# Designing a minibinder against a DUF6314 family protein

Our target is a DUF6314 family protein from Gammaproteobacteria.

Target sequence: MPRAAPSQINESAIIELRARLTDIRQLNFTAKPGPYSRTGWAGRGEARVQVSDDDDGLRFHESGEFTPAATGIAVAFRNVYRWVLHADHISLWHERFGRDAAVWLFDLVPTTPREMVAAKSHRCGDDRYDARLRVADEGFDLRWAIAGPRKDETLMYKYRP

Starting binder: MTPFEEYKEEVREAIKEFKAEAKRKGIEVDTTIYEFYVDNVEDDDPLSNLDLKAFFKRFLKLQ

Backbone model:
Amino acid sequence: MPRAAPSQINESAIIELRARLTDIRQLNFTAKPGPYSRTGWAGRGEARVQVSDDDDGLRFHESGEFTPAATGIAVAFRNVYRWVLHADHISLWHERFGRDAAVWLFDLVPTTPREMVAAKSHRCGDDRYDARLRVADEGFDLRWAIAGPRKDETLMYKYRP
Amino acid sequence: MTPFEEYKEEVREAIKEFKAEAKRKGIEVDTTIYEFYVDNVEDDDPLSNLDLKAFFKRFLKLQ
């Protein structure tokens, strides 16, 4: 069985993800800080997701609640994530304070026809960001891990129709 | 000042108001976790936009 060429793998994963992005309507996630976390909250979250297909990308407008394990009382949140699809990678931006204050997070690069990982980026600082995206039958999962001198955070996001 | 820095200052003020209102109501509160959050959260963190001002008001109302 011949393996697909690298460009075919990249195109397949991005095509599979694009087919799922516009159908997303909800997010469920868990946050499980490790023993060295100083800033992370253990808990669970949920949000409704509205997707807009704009000139400069697909935007996930997220509105929901995070429930810390320590209090059991929900805290509201809103986020905006912009997904920019390229031929061989996807860039993810955090835009909760509008387009002019957008923050680049990382690029996702395909590793299989259904998986993508954060590309290693050069950043000044002591923190390392790992992200893994897996295309699911309905929607996709995004695991977000942050490790650094004061950070030890793992979040599992499940995006679904 | 960036919008994220403005958010952090709003949270710091909300913590101050929370402590003062809790004291007026005779409610014991521990704000260590919220102080650590605001002092350490960065703009690219996934949980960097929690509405803690609204949360504190709701917390006190439920006590």

Every structure here is a computer model, and every effect on binding is predicted from those models rather than measured.

## The central loop and the end of helix 2

We begin with Val41Leu and Asp43Ser in the binder's loop. Val41 grazes the target's Thr39, while Asp43 rests on Val103 and makes a backbone hydrogen bond to His94. With both mutations present, the binder's predicted hold loosens, so we keep the starting design. Leu41 only brushes Lys151. Ser43 keeps the backbone bond but trades Val103 for Phe97, and the binder's Glu42 loses its salt bridge to Lys151. Either mutation could be responsible.

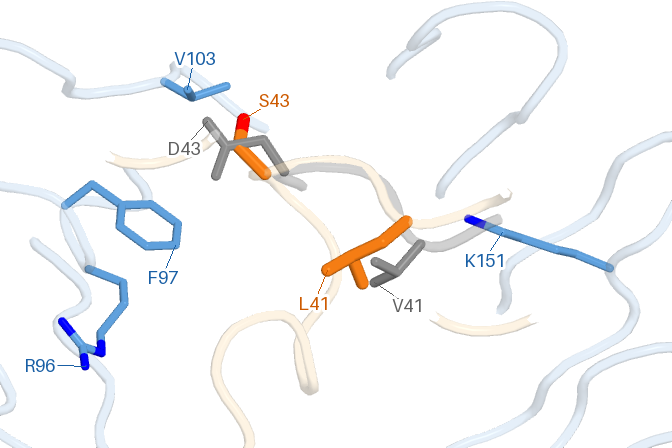
Val41Leu and Asp43Ser near the target's Arg96, Phe97, Val103 and Lys151, with old side chains gray, new ones orange and target residues blue. These views use one predicted model apiece and draw its polar contacts as dashes; the text goes by what most predictions agree on, which may be fewer bonds.

Next comes Asn40Thr in helix 2, where the asparagine touches the target's Thr39 and hydrogen-bonds to Arg150. Following this mutation, the target is predicted to be bound better, and the variant becomes the current lead. Thr40 leans on Arg150 and its backbone bonds to Lys151. The shorter side chain may let the helix end sit more snugly.

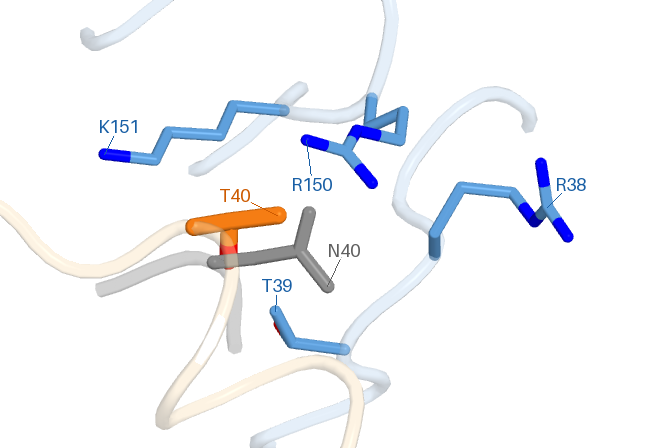
Asn40Thr with the target's Arg38, Thr39, Arg150 and Lys151.

Round three pairs Pro46Asp with Leu50Met. Pro46 nestles against the target's Trp144, Ile146 and Leu155, its backbone bonded to Asn79, and Leu50 touches Trp41 and Val75. Relative to the current lead, the pair is predicted to bind far worse. No reliable binding arrangement emerges. Putting a charge into a greasy pocket is the likely problem, though methionine may contribute.

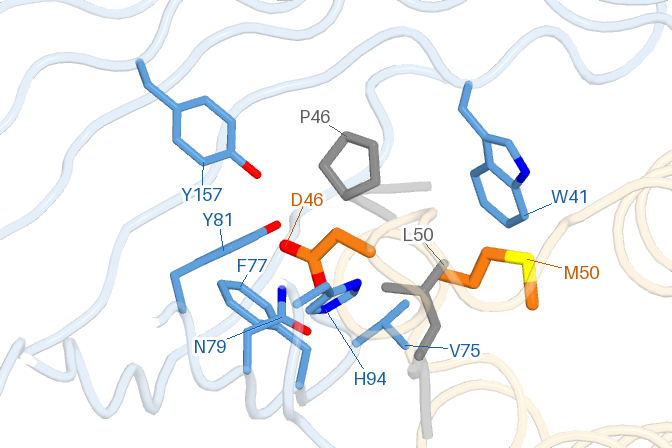
Pro46Asp and Leu50Met laid onto the earlier pose, near the target's Trp41, Val75, Asn79 and Tyr81.

## The helices and the loop between them

Now we try Ile33Gly in helix 2 and Phe59Tyr in helix 3. The old residues touch the target's Thr39 and Ile73, respectively. What these mutations produce is weaker predicted binding. Tyr59 still meets Ile73, but Gly33 has no lasting contact. Glycine removes packing surface and tends to destabilize helices, making it the likelier cause.

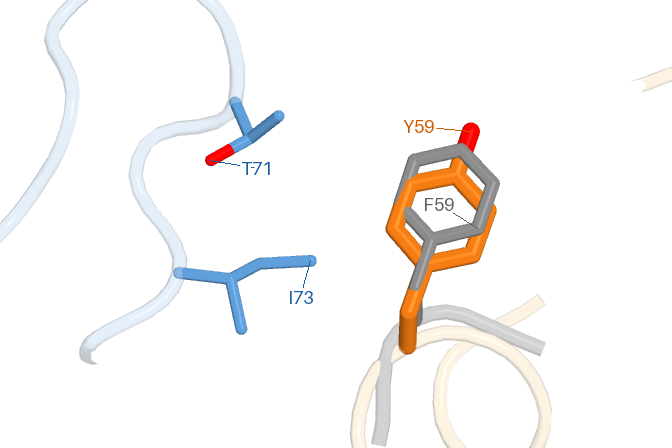
Phe59Tyr beside the target's Thr71 and Ile73.

Round five brings Phe36Tyr and Asp44Trp. Phe36 lies against the target's Arg38, while Asp44 hydrogen-bonds to His122 and touches Leu105, Cys124 and Tyr129. If both are applied, predicted binding goes down. Tyr36 moves to Thr39, and Trp44 contacts Cys124 and Asp127, giving up His122 and Tyr129. Tryptophan may be too bulky for this recess.

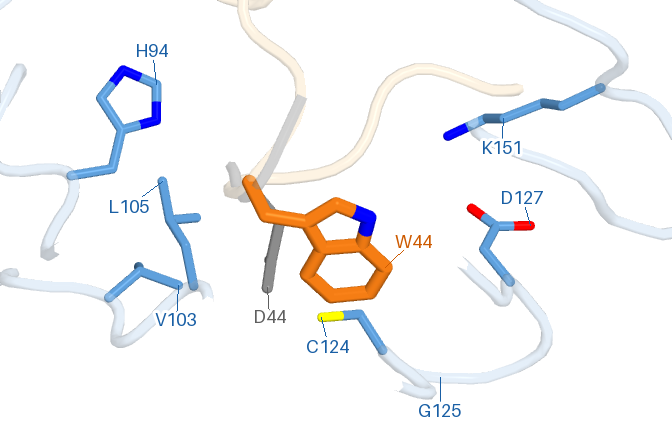
Asp44Trp among the target's Leu105, Cys124, Asp127 and Lys151.

We turn to Phe36Lys and Ser48Leu. Phe36 again starts on the target's Arg38, and Ser48 bonds to Arg96 through both backbone and side chain. With this pair in place, the modelled hold loosens sharply. Lys36 scarcely reaches Arg38, and Leu48 lies against Arg96 and Phe97 without those bonds. Lost hydrogen bonding and a positive charge near arginine are both plausible costs.

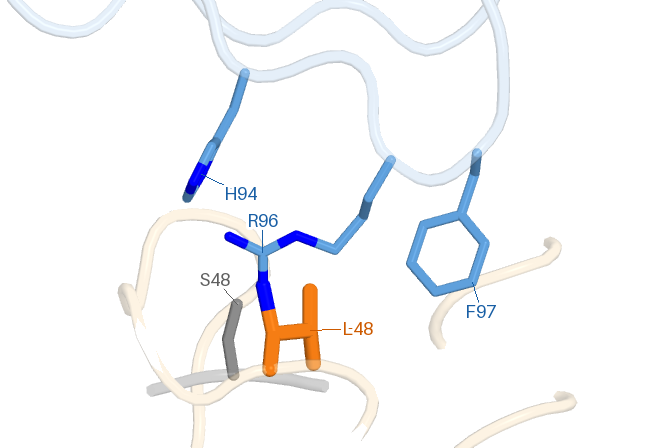
Ser48Leu with the target's His94, Arg96 and Phe97.

## Loop polar contacts and helix 3

Round seven combines Glu42Lys and Arg58Lys. Glu42 touches the target's Cys124, close to the similarly negative Asp127. Arg58 rests on Ile73 and bonds to the backbone of Ala74. Following these mutations, the target is expected to be bound better, and both enter the current lead. Lys58 preserves arginine's contacts, while Lys42 forms a salt bridge with Asp127, despite sitting near Lys151. Relief of the acid-to-acid repulsion is the likeliest explanation, though neither mutation is tested alone.

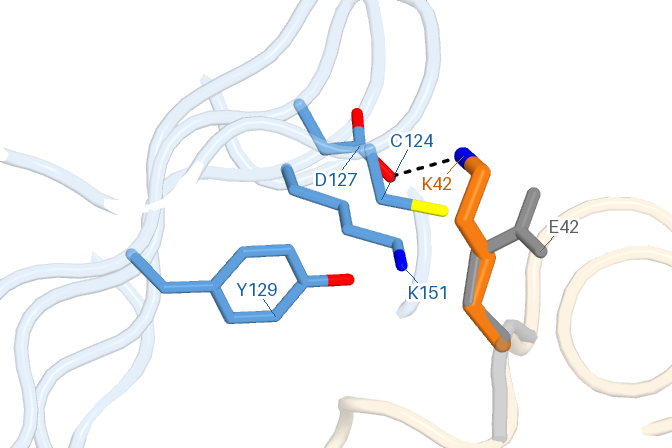
Glu42Lys with the target's Cys124, Asp127, Tyr129 and Lys151.

Then come Lys42Asn, at that salt bridge, and Phe55Met, where the ring covers the target's Ile73 and Val75. Relative to the current lead, this variant is predicted to bind about the same, so we leave it aside. Asn42 hydrogen-bonds to Asp127 and Tyr129, and Met55 covers the same hydrophobic pair. Position 42 apparently needs a compatible polar group more than a positive charge.

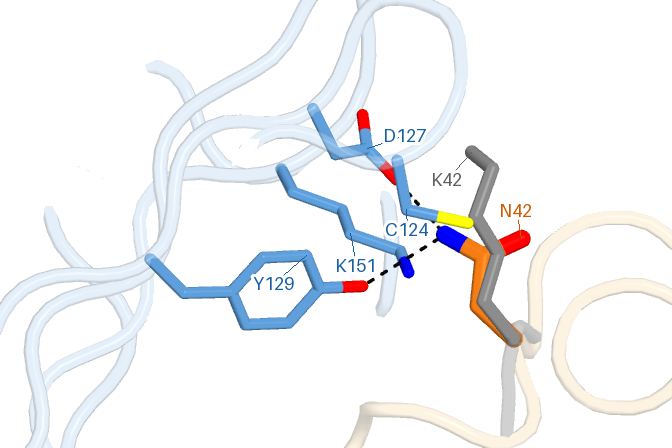
Lys42Asn with the target's Cys124, Asp127, Tyr129 and Lys151.

Our next pair is Asn49Asp and Phe59Leu. Asn49 touches the target's Phe77 and Arg96 and bonds to Asn79 and the backbone of Arg78, while Phe59 sits on Ile73. The predicted result is weaker binding. Asp49 gains a salt bridge to Arg96 and keeps a backbone link to Arg78, but loses Asn79. Leu59 hardly reaches Ile73, and the binder shifts. Unlike asparagine, aspartate's side chain cannot donate hydrogen bonds, which may explain the loss.

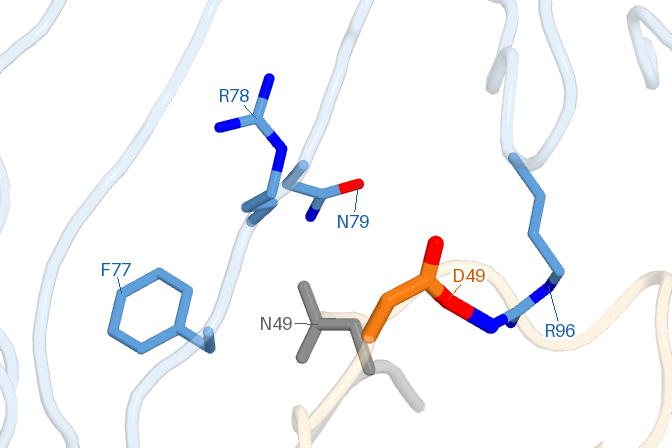
Asn49Asp with the target's Phe77, Arg78, Asn79 and Arg96.

## Position 43 and the flanking helices

Round ten tries Asp43Glu alone. The aspartate touches the target's Phe97 and Val103, with its backbone bonded to His94. If this mutation is applied, computed binding falls steeply. Glu43 merely skims Arg96, Ala101 and Val103, and both the His94 bond and the salt bridge from the binder's Lys42 disappear. The charge is unchanged, so the extra length probably disturbs the loop's fit.

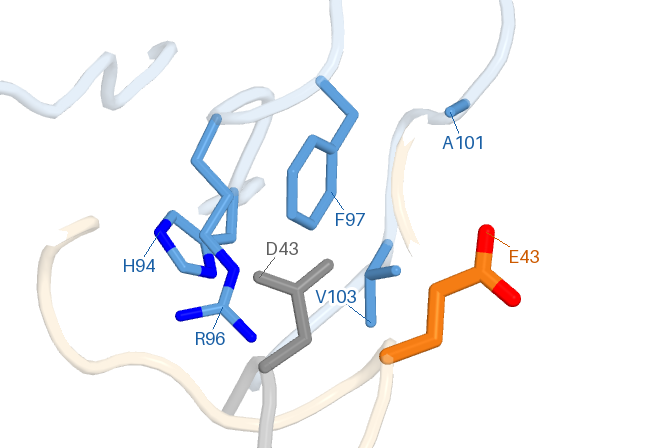
Asp43Glu with the target's His94, Arg96, Phe97, Ala101 and Val103.

Back in helix 2, we make Ile33Asp, where isoleucine now lies against the target's Trp41. With aspartate present, the predicted hold is far looser. Asp33 only grazes Arg38, and the binder's Tyr37 also leaves Trp41. Together with the glycine variant, this suggests that position 33 needs a hydrophobic side chain.

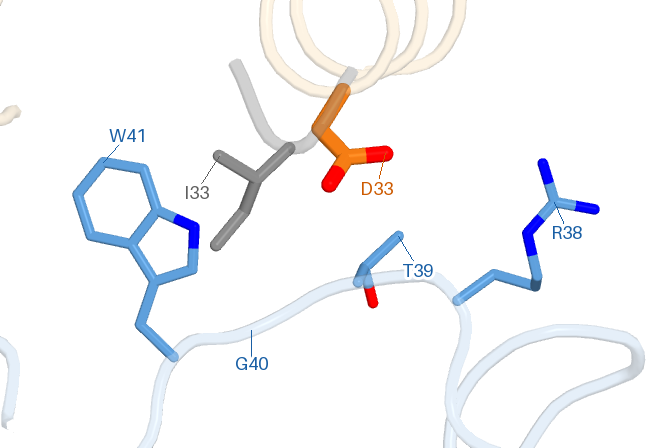
Ile33Asp near the target's Arg38, Thr39, Gly40 and Trp41.

In helix 3, Lys58Ile replaces the residue that touches the target's Ile73 and bonds to Ala74's backbone. Following this mutation, the target is predicted to be bound far worse. Ile58 finds no consistent partner, and the binder shifts. Isoleucine presumably lacks the reach and the hydrogen-bond donor that lysine and arginine share.

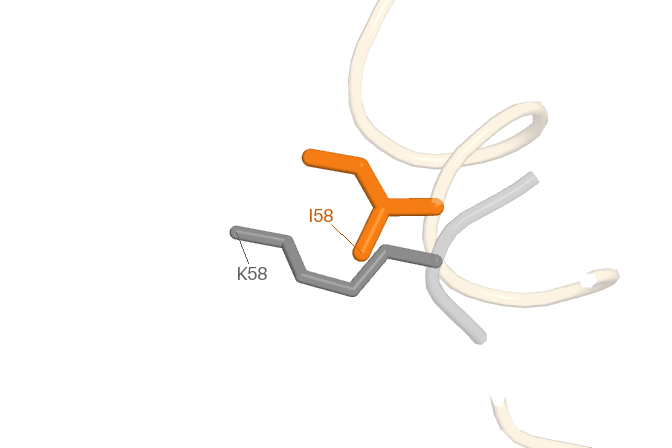
Lys58Ile, with the old binder laid onto the new pose and no target residue near enough to draw.

## Along the loop from position 44 to 51

Round thirteen pairs Phe36Ala with Asp44Pro. Phe36 now just brushes the target's Arg38 and Arg150, while Asp44 bonds to His122 and also touches Cys124 and Tyr129. Relative to the current lead, the pair is predicted to bind better, and we carry both forward. Ala36 grazes Thr39. Pro44 keeps all of aspartate's packing partners, though not its hydrogen bond. The binder's Lys42 gains a bond to Cys124's backbone, and Ser48 one to Arg96. Proline may stiffen the loop in a useful shape, but alanine could share the credit.

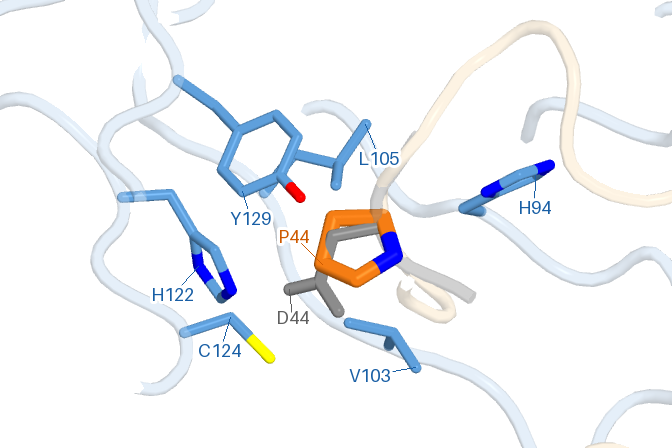
Asp44Pro with the target's Leu105, His122, Cys124 and Tyr129.

Now consider Asp51Tyr and Lys58Arg. Asp51 rests on the target's Ala76, paired backbone to backbone, and Lys58 holds Ile73 and Ala74. What these mutations produce is far weaker predicted binding, with no dependable placement of the binder. Arginine made the same contacts as lysine earlier, so suspicion falls on tyrosine, whose bulk may disrupt the backbone pairing.

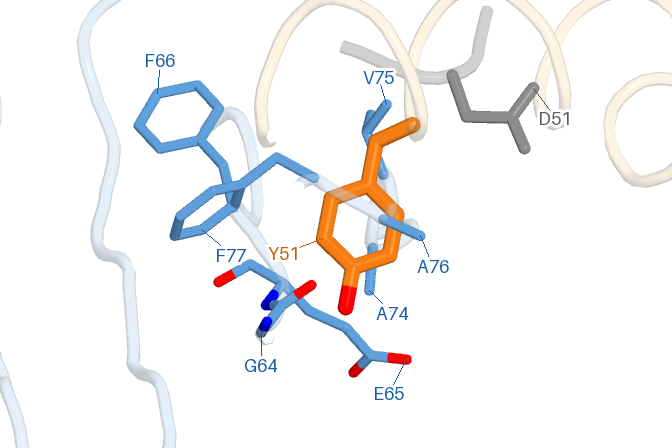
Asp51Tyr laid onto the earlier pose, near the target's Phe66, Val75, Ala76 and Phe77.

Pro46Leu takes us back to the proline seated against the target's Trp144, Ile146 and Leu155. If it is applied, modelled binding drops sharply. Leu46 keeps the backbone bond to Asn79 and exchanges Ile146 for Tyr81 and Tyr157, so contacts alone do not explain the drop. With aspartate also faring badly, proline's shape and rigidity may be what matters.

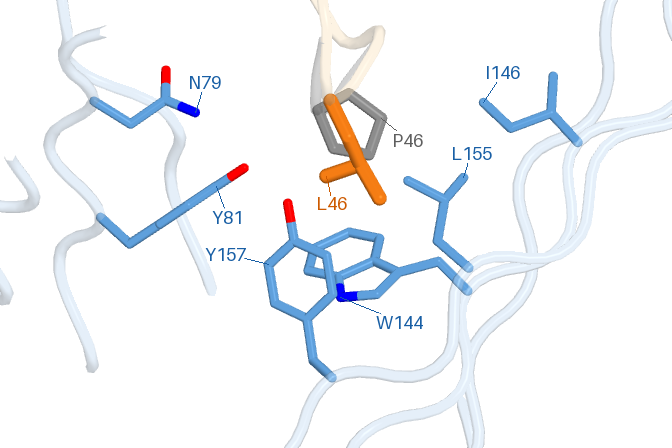
Pro46Leu among the target's Asn79, Tyr81, Trp144, Ile146, Leu155 and Tyr157.

## The loop and its supporting helices

Round sixteen introduces Tyr7Phe and Asp43Asn. Tyr7, in helix 1, lies on the target's Phe97. Asp43 now forms a salt bridge with Arg96, alongside backbone bonds to His94 and Arg96. With both mutations present, the expected hold loosens greatly. Phe7 still meets Phe97, and Asn43 retains His94, but its links to Arg96 vanish, as does the bond from the binder's Ser48. The missing negative charge is the likely cause.

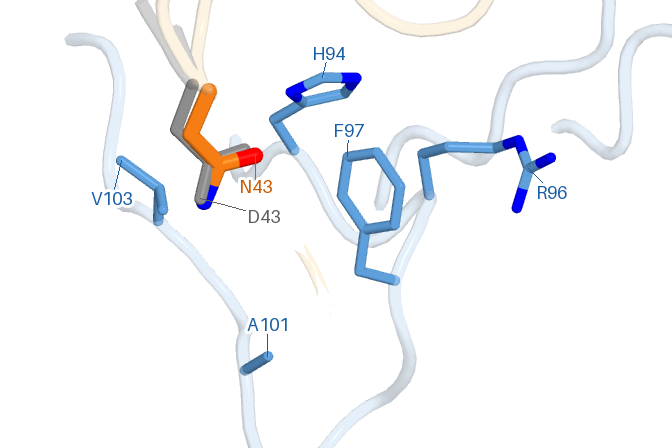
Asp43Asn with the target's His94, Arg96, Phe97 and Val103.

Next are Pro44Leu and Lys58Asn. Pro44 touches the target's His122, Cys124 and Tyr129, and Lys58 spans Ile73 and Ala74. Following these mutations, the target is predicted to be bound worse than by the current lead. Leu44 swaps His122 for Val103 and Leu105, while Asn58 makes no stable contact. A floppier loop, a shorter reach at 58, or both could account for this.

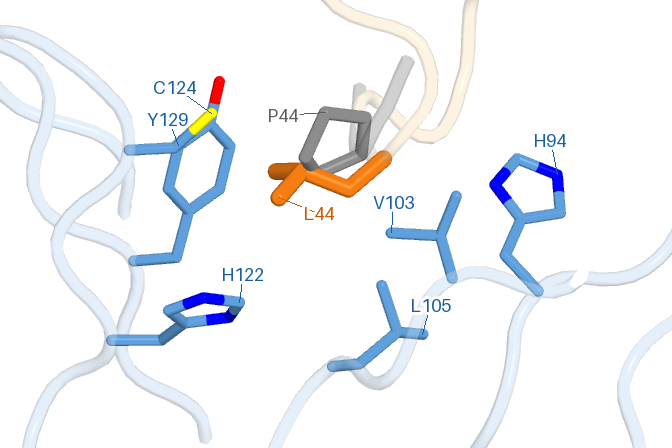
Pro44Leu with the target's Val103, Leu105, His122, Cys124 and Tyr129.

Round eighteen tests Thr40Ala and Phe59Leu. Thr40 touches the target's Thr39 and Arg150, with a backbone bond to Lys151, and Phe59 rests on Ile73. Relative to the current lead, the pair is expected to bind about the same, and we do not adopt it. Ala40 keeps Thr39 and the backbone bond, suggesting that a small residue suffices. Leu59 again barely meets Ile73, so its apparent tolerance here points to Asn49Asp as the trouble in round nine.

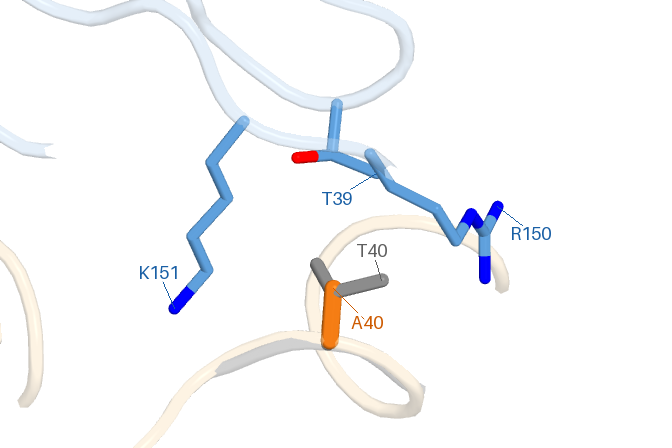
Thr40Ala with the target's Thr39, Arg150 and Lys151.

## The whole interface

The best design overall comes from round thirteen and carries Phe36Ala, Asn40Thr, Glu42Lys, Asp44Pro and Arg58Lys. It is predicted to bind far better than the start, with a confidently modelled interface.

Final binder: MTPFEEYKEEVREAIKEFKAEAKRKGIEVDTTIYEAYVDTVKDPDPLSNLDLKAFFKKFLKLQ

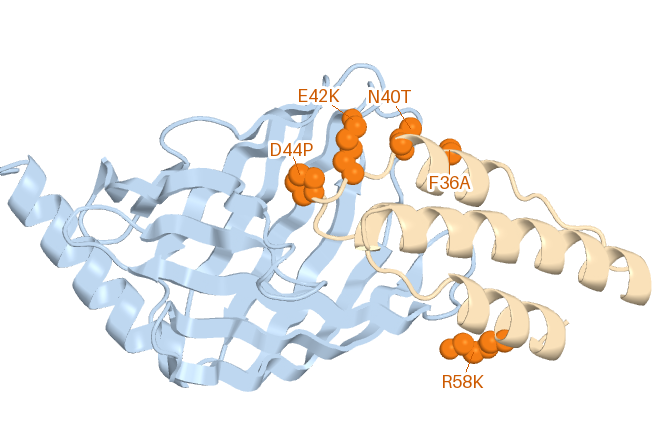
The final complex, with the target pale blue, the binder pale orange and side chains that differ from the start as orange spheres.

So what does this target want? The predictions favor a closely fitted central loop. The binder's Pro46 sits against the target's Trp144, Ile146 and Leu155, beside Leu47 on Phe29 and Phe66. They favor aspartate at binder position 43, with Ser48 and Asn49, around the target's Arg96. Proline appears to suit 44, lysine or asparagine suits 42, and a small residue suits 40.

On the flanks, the predictions favor hydrophobic cover: the binder's Ile33, Tyr34 and Tyr37 on the target's Trp41, helix 1 on Phe97, and phenylalanine or methionine at 55 on Ile73 and Val75. Binder position 58 appears to need a long hydrogen-bond donor to reach the target's Ala74.

They argue against replacing Pro46, lengthening or neutralizing Asp43, putting aspartate at 33, or shortening 58. Less certainly, because those mutations come in pairs, they discourage an acid at 42 or 49 and bulky side chains at 44, 48 and 51.